Scientist: Which surface of the target, an HP0495 family protein from Campylobacterales, does this 68-residue minibinder cover?

Colleague: It lies across several strands and a neighboring helix, reaching the loops around them. That surface mixes aromatic and aliphatic side chains with many lysines. The structures and binding changes we discuss are all computed predictions, not experimental observations.

Scientist: The target sequence is: MATTCDLNLANKEVHIDYPCHWEYKVIVHAHVDVKAPLAQILETREYSLTLSNNSKAGTYTSYSARVLVTSHEERKALFSALKAHPSIKYVL

The starting binder is: MDEDAEAMINVFEEKGLKKLAEKIKILMRKVPGKSKKAREMALIAFVNIYGMSKDRKEALKEIDKLLQ

Here is the predicted structure of the unmutated complex.
């Protein structure tokens, strides 16, 4: 089973060991159905999706999408695809 | 505080990335003028550096360049 990864694991100059479960924080307007763009981008990949938080003003909702990624290149490609989707405001 | 920046700061703090959250605050103080478009472009640049970086050290280094 692959480990969970994020930039905190890399903060001691230890590189990220792939494959791992990367957590993308997907920020959308509060009424947006986040499942549709995730299904479109992630296709057949297994991932988990959980509601994370709302902004103080209530404009945005964030979700945690934990996705198994196999390389730095795949992580960046998925980041770029998520960032480019018109229904997704920000991805972190 | 800008609502977009607030949302990002909350995410970074949840992830334990305190230095990145602080740098968003610095970025918002340095954005030229008060244009909403200019602030959005700056946040998009920040997010792209973060997401394309291989580790925290690279992210902070490249973000410091953005802040200059």

Each mutant is compared with the incumbent, the best design so far. What does Glu40→Asp do?

Colleague: Glu40, in binder helix 3, forms a salt bridge with the target's Lys89. The substitution is a large predicted loss, with no reliable binding arrangement. Aspartate keeps the charge but is one carbon shorter, so reach probably matters.

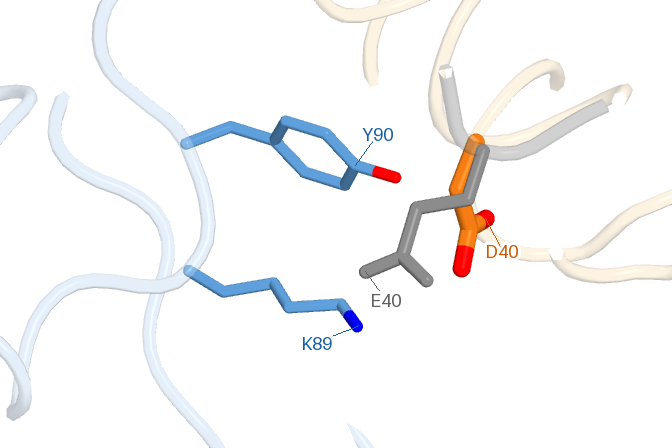
Glu40→Asp beside target Lys89 and Tyr90, with the old side chain gray, the new one orange and target residues blue. The close-ups each come from a single predicted structure, whose polar contacts are dashed; the text goes by what most predictions agree on, which may be fewer bonds.

Scientist: What about Glu40→Leu with Leu43→Phe?

Colleague: Glu40 has that salt bridge, while Leu43, on the same helix, grazes target Tyr90. The pair scores far below the incumbent, and its placement is uncertain. Lost charge or added bulk could be responsible.

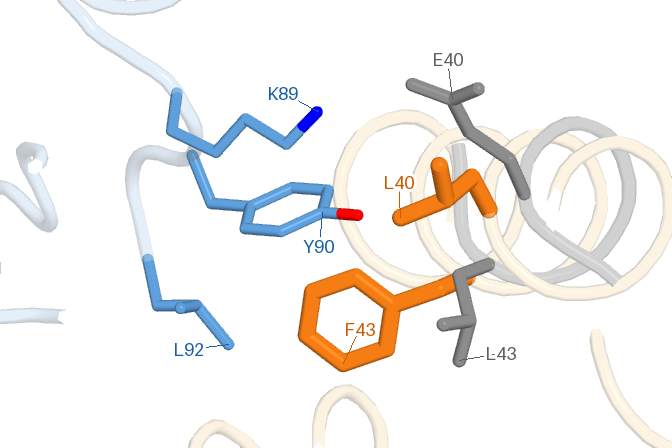
Glu40→Leu and Leu43→Phe, laid onto the earlier pose, near target Lys89, Tyr90 and Leu92.

Scientist: And Arg56→Glu, in binder helix 4?

Colleague: Arg56 rests against target Asn11. The reversal of charge is computed to be unfavorable. Glutamate only brushes target Leu9, and binder Leu17 loses touch with target Asn8, so this edge may loosen.

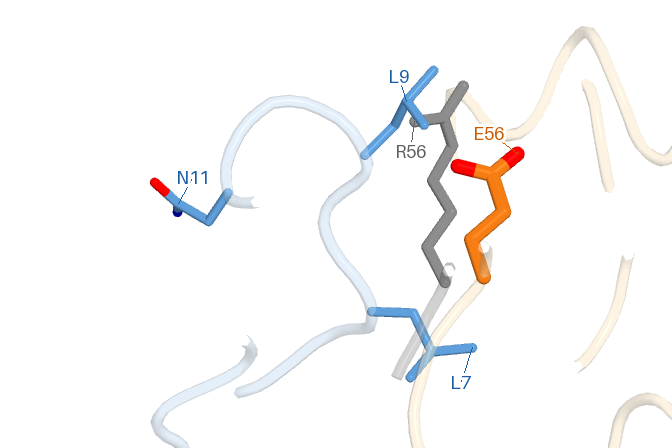
Arg56→Glu with target Leu7, Leu9 and Asn11.

Scientist: How does Gly51→Met with Lys57→Arg fare?

Colleague: Gly51, in helix 3, hydrogen-bonds through its backbone to target Arg75. Lys57, in helix 4, has no lasting target contact. The calculation strongly disfavors the mutant and cannot place it dependably. Crowding where the glycine sits is plausible, though the pair doesn't isolate it.

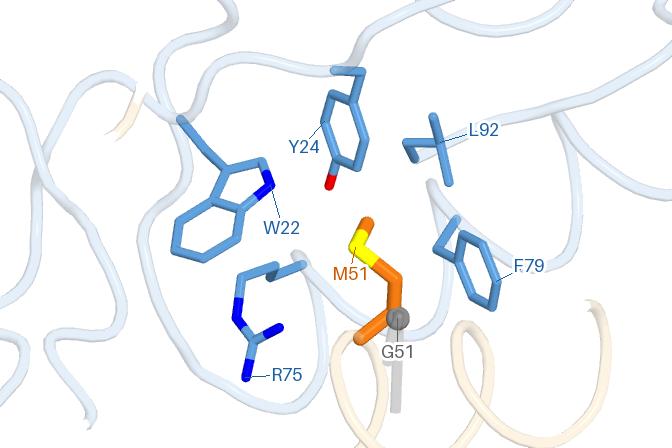
Gly51→Met among target Trp22, Tyr24, Arg75, Phe79 and Leu92.

Scientist: What happens with Glu14→Leu in binder helix 1?

Colleague: Glu14 makes a salt bridge with target Lys25 and hydrogen bonds with Ser52 and Asn53. The predicted loss is large, and no convincing complex emerges. Leucine can supply neither kind of bond, which likely explains it.

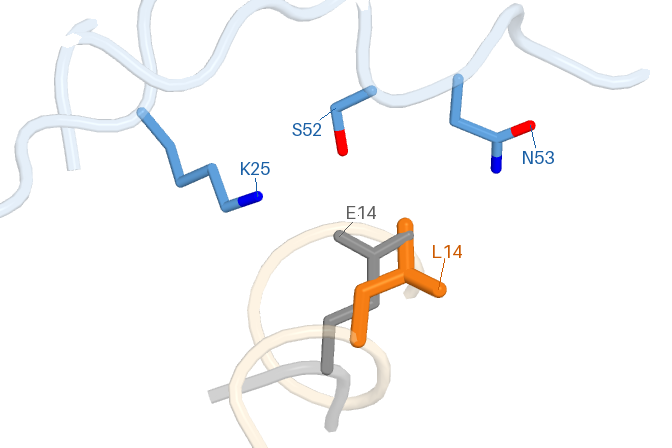
Glu14→Leu facing target Lys25, Ser52 and Asn53.

Scientist: And Asn48→Asp in helix 3?

Colleague: Asn48 lightly contacts target Phe79 and Lys83. The mutant scores far below the incumbent, without a settled binding position. A nearby lysine might seem to invite an acid, and these faint contacts don't explain the result.

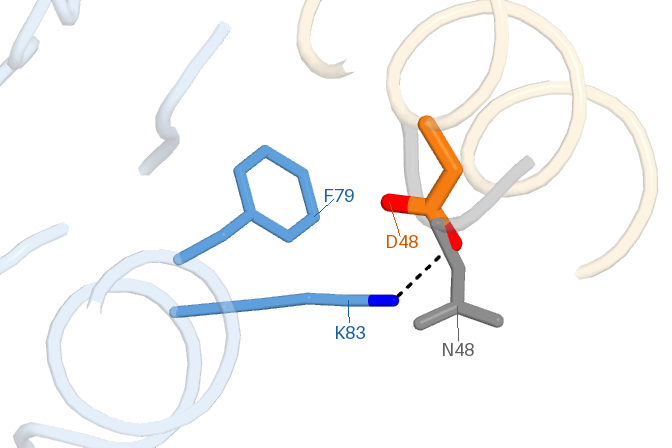
Asn48→Asp near target Phe79 and Lys83.

Scientist: What does Glu6→Tyr do in helix 1?

Colleague: Glu6 lies against Lys56 in a target loop. Tyrosine is computed to be very unfavorable, leaving the docking uncertain. Perhaps an acid suits the lysine's surroundings, or the ring is too bulky.

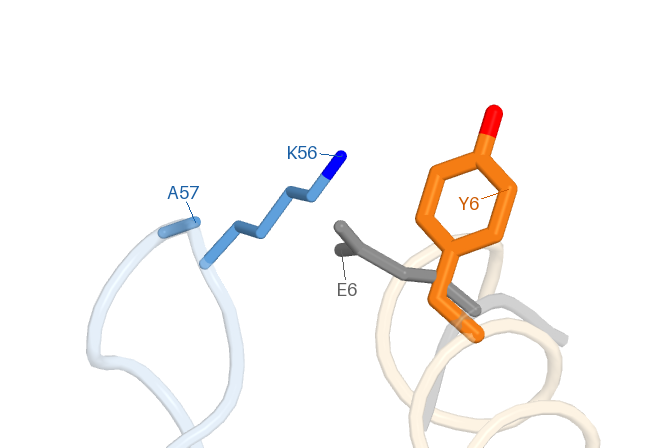
Glu6→Tyr, laid onto the earlier pose, beside target Lys56 and Ala57.

Scientist: What about Met8→Ile with Lys57→Arg?

Colleague: Met8, in helix 1, nestles against target Tyr90 and Leu92, while Lys57 has no regular partner on the target. The calculation favors this pair, which becomes the incumbent. Ile8 keeps the same neighbors, and Arg57 just reaches target Glu13. A less flexible hydrophobic side chain may suit that patch, or arginine may help near the acid, but neither substitution can take the credit alone.

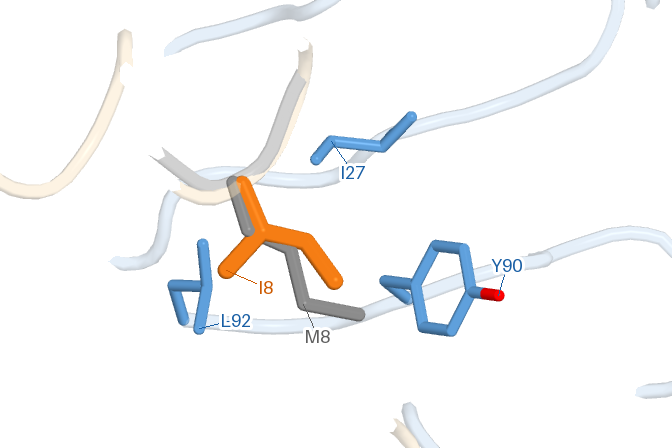
Met8→Ile with target Ile27, Tyr90 and Leu92.

Scientist: From that design, how does Leu43→Trp fare?

Colleague: Leu43 has only its glancing contact with target Tyr90. Tryptophan brings a large predicted loss and no trustworthy placement. A light contact need not mean spare room, and the ring may not fit.

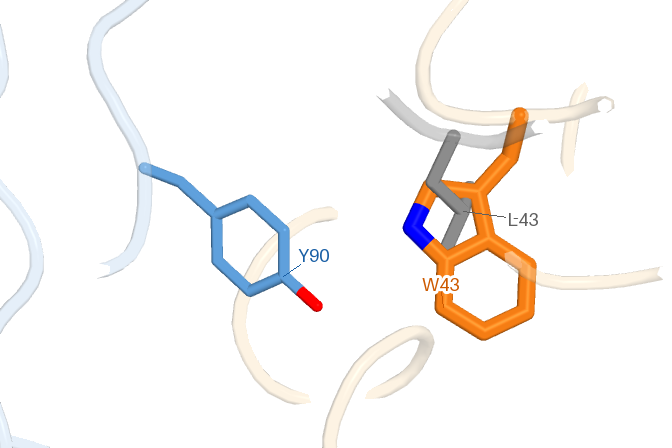
Leu43→Trp beside target Tyr90.

Scientist: And Val11→Met in helix 1?

Colleague: Val11 sits against Lys25 and Leu92 on the target's strands. Methionine is heavily disfavored by the calculation, which finds no dependable complex. The longer side chain could hold the helix away from the strands.

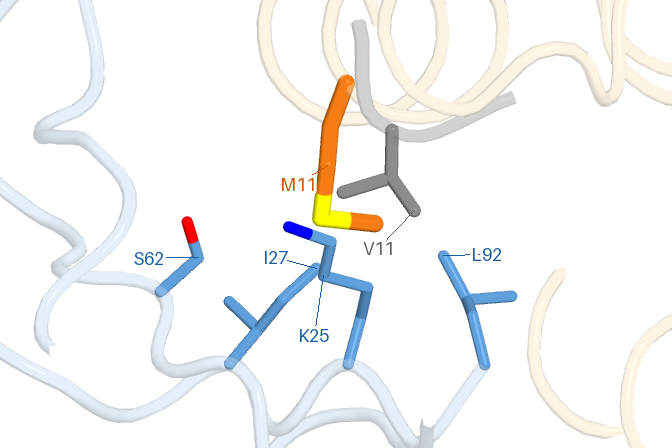
Val11→Met, laid onto the earlier pose, among target Lys25, Ile27, Ser62 and Leu92.

Scientist: What happens with Met52→Asp in helix 3?

Colleague: Met52 leans on Lys76 and Phe79 of the target helix. This mutant scores far below the incumbent, and its binding position is unresolved. Methionine can cover an aromatic ring and the carbon stem of a lysine, which a short, charged aspartate presumably cannot.

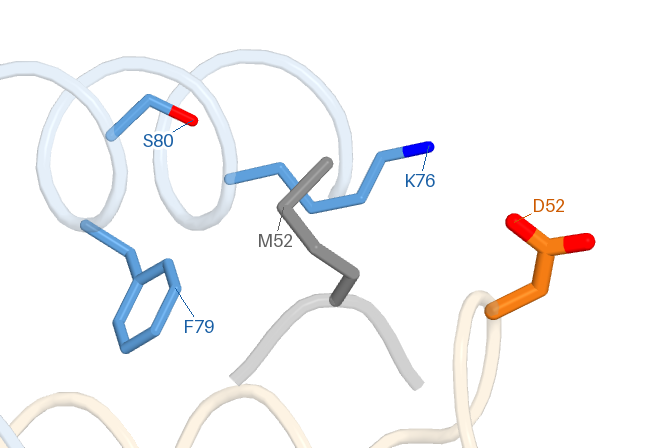
Met52→Asp near target Lys76, Phe79 and Ser80.

Scientist: What about Gly51→Leu?

Colleague: In this incumbent, Gly51 skims target Arg75, Lys76 and Phe79. Leucine is computed to be strongly unfavorable, with no credible arrangement. Together with the earlier methionine mutant, that suggests the backbone comes too close to the target for a large side chain.

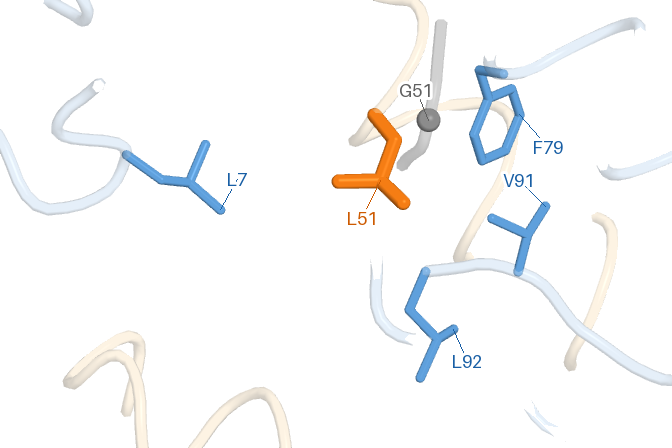
Gly51→Leu among target Leu7, Phe79, Val91 and Leu92.

Scientist: And Glu3→Thr, near the start of helix 1?

Colleague: Glu3 hydrogen-bonds to target Thr59 and rests against it and Tyr60. Threonine is a predicted loss. It keeps the Tyr60 contact but not the hydrogen bond, and binder Glu6 parts from target Lys56. It is probably too short to hold that loop.

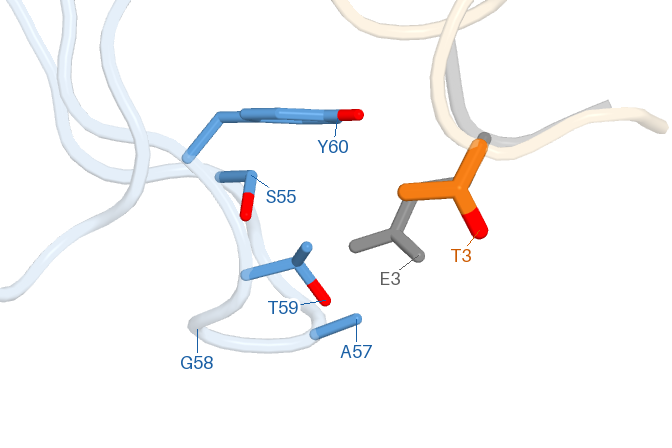
Glu3→Thr beside target Ser55, Ala57, Gly58, Thr59 and Tyr60.

Scientist: How does Met52→Asp fare alongside Lys54→His?

Colleague: Met52 covers target Lys76 and Phe79, and Lys54, in the following binder loop, meets target His72. The calculation strongly disfavors the pair and cannot position it reliably. Aspartate alone already gives a large predicted loss, so we learn little about histidine beyond its offering no rescue.

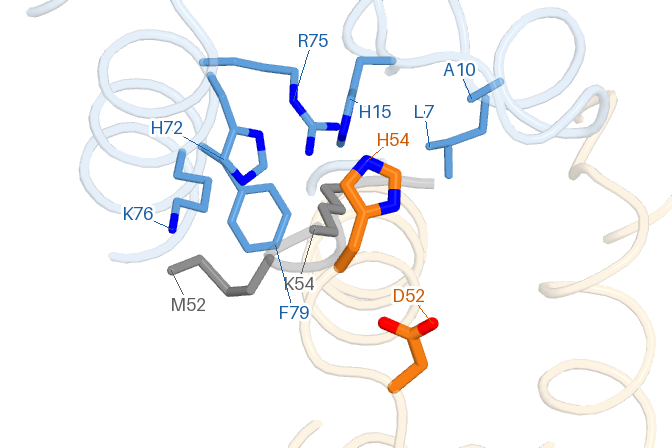
Met52→Asp and Lys54→His, laid onto the earlier pose, with target residues including His72, Arg75, Lys76 and Phe79.

Scientist: What does Val11→Ala do?

Colleague: Val11 lies against target Lys25 and Leu92. Alanine scores above the incumbent and is carried forward. It keeps both contacts, while binder Ala7 gains one with target Ile27, binder Glu14 hydrogen-bonds to Asn53, and binder Lys15 to the Leu92 backbone. In exchange, Lys15 loses its salt bridge with target Glu23, and binder Tyr50 and Arg56 lose hydrogen bonds to the Leu92 backbone and Asn8, respectively. A smaller side chain may let helix 1 settle closer, which also fits the methionine result.

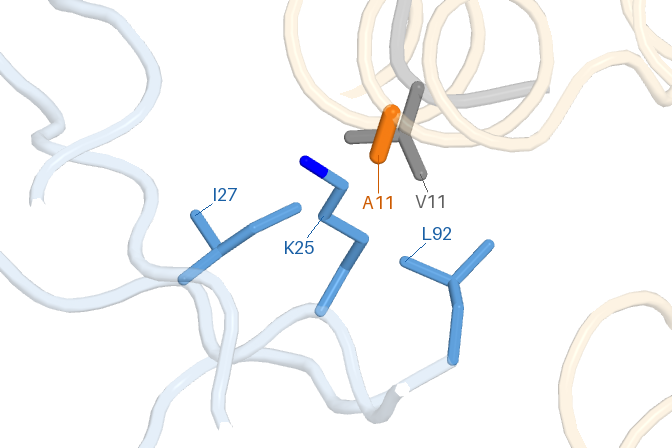
Val11→Ala with target Lys25, Ile27 and Leu92.

Scientist: What about Arg56→Glu on this background?

Colleague: Arg56 now rests on target Leu7 and Leu9. Here the substitution is computed to be favorable, and the mutant becomes the incumbent. Glu56 only brushes target Leu7 and Asn8. Binder Asn10 gains a hydrogen bond to target Asn53, while binder Val47 leaves Leu92 and Tyr50 leaves Leu7. These contacts don't clearly explain the result. The same substitution scores below the starting design, so its effect seems to depend on the rest of the binder.

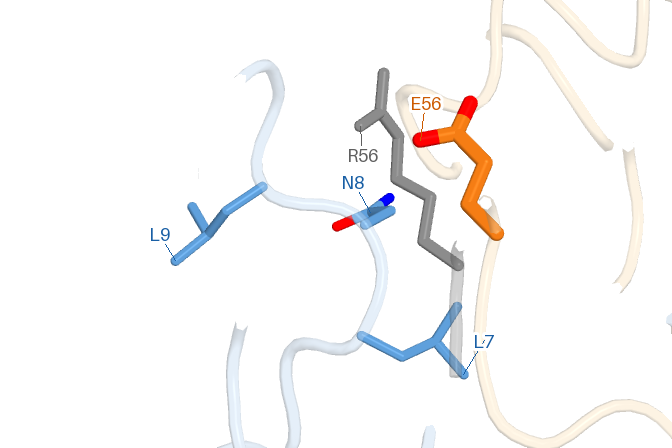
Arg56→Glu near target Leu7, Asn8 and Leu9.

Scientist: And Ala7→Met in helix 1?

Colleague: Ala7 touches target Ile27. Methionine scores about level with the incumbent, so alanine stays. Met7 spreads over target Ile27, Asn54, Ser55, Tyr60, Thr61 and Ser62. Binder Glu3 and Glu6 reach target Ser55, and Glu3 bonds to the Thr59 backbone, but binder Asn10 loses its bond to Asn53. There appears to be room here, yet more contact brings no predicted gain.

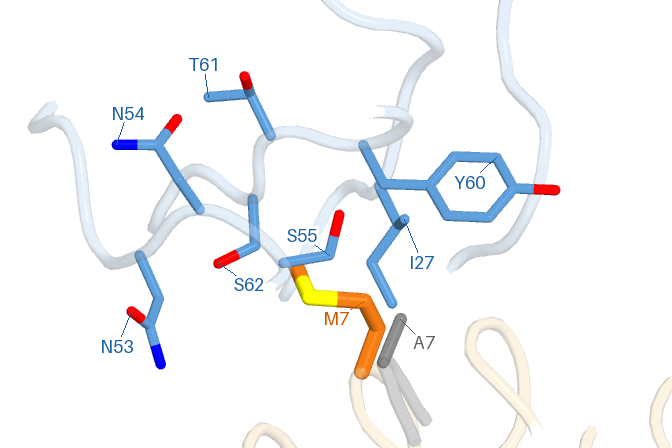
Ala7→Met among target Ile27, Asn53, Asn54, Ser55, Tyr60, Thr61 and Ser62.

Scientist: What happens with Ile8→Thr and Lys15→Leu, both in helix 1?

Colleague: Ile8 sits against target Tyr90. Lys15 lies along target Lys25, hydrogen-bonds to the backbones of Glu23 and Leu92, and bonds through its own backbone to Asn8. The pair is a large predicted loss, with no secure placement. Threonine offers less hydrophobic surface and leucine has no side-chain amine to donate hydrogen bonds, so either could be the cause.

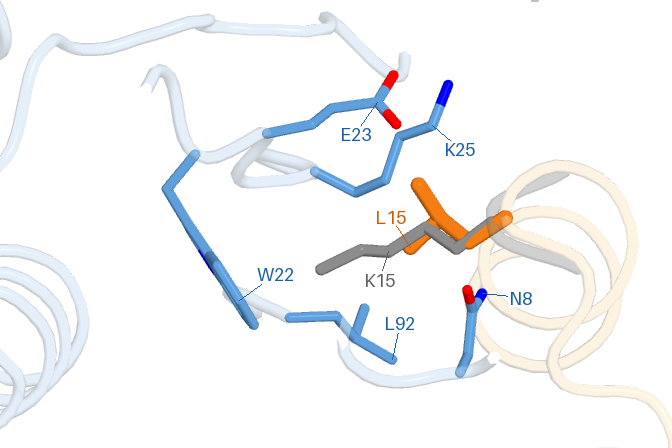
Lys15→Leu, laid onto the earlier pose, near target Asn8, Trp22, Glu23, Lys25 and Leu92.

Scientist: Which design comes out best overall?

Colleague: The one carrying Met8→Ile, Val11→Ala, Arg56→Glu and Lys57→Arg. It scores far above the start, and its interface is predicted with confidence. Its sequence is: MDEDAEAIINAFEEKGLKKLAEKIKILMRKVPGKSKKAREMALIAFVNIYGMSKDEREALKEIDKLLQ

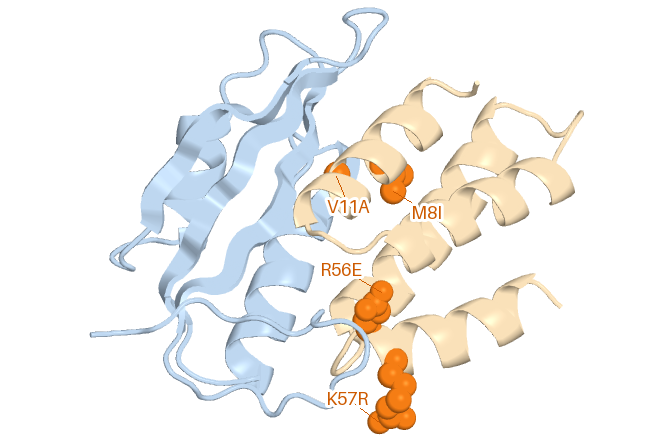
The whole final complex, with the target pale blue, the binder pale orange and side chains that differ from the start as orange spheres.

Scientist: So what does this target want from a binder?

Colleague: Along the strands, the predictions favor a close-fitting helix 1, with a small side chain at binder position 11 against target Lys25 and Leu92, and hydrophobic residues at 8 and 12 against Tyr90 and Leu92. Around these they favor long polar side chains: Glu3 for target Thr59, Glu6 near Lys56, Glu14 for Lys25 and Asn53, and Glu40 for Lys89. Binder Asp4, bonded to target Tyr60 and Tyr90, and Lys15, bonded to the target backbone, also contribute to the modelled interface, though neither is varied alone.

Against the target helix, they favor glycine at binder position 51 beside Arg75, a hydrophobic Met52 over Lys76 and Phe79, and neutral Asn48 by Lys83. They disfavor added bulk at binder positions 6, 11, 43 and 51, shortening or removing the acids at 3, 14 and 40, and aspartate at 48 or 52 despite the nearby lysines. Position 7 takes alanine or methionine about equally, and the preferred charge at 56 depends on the design around it.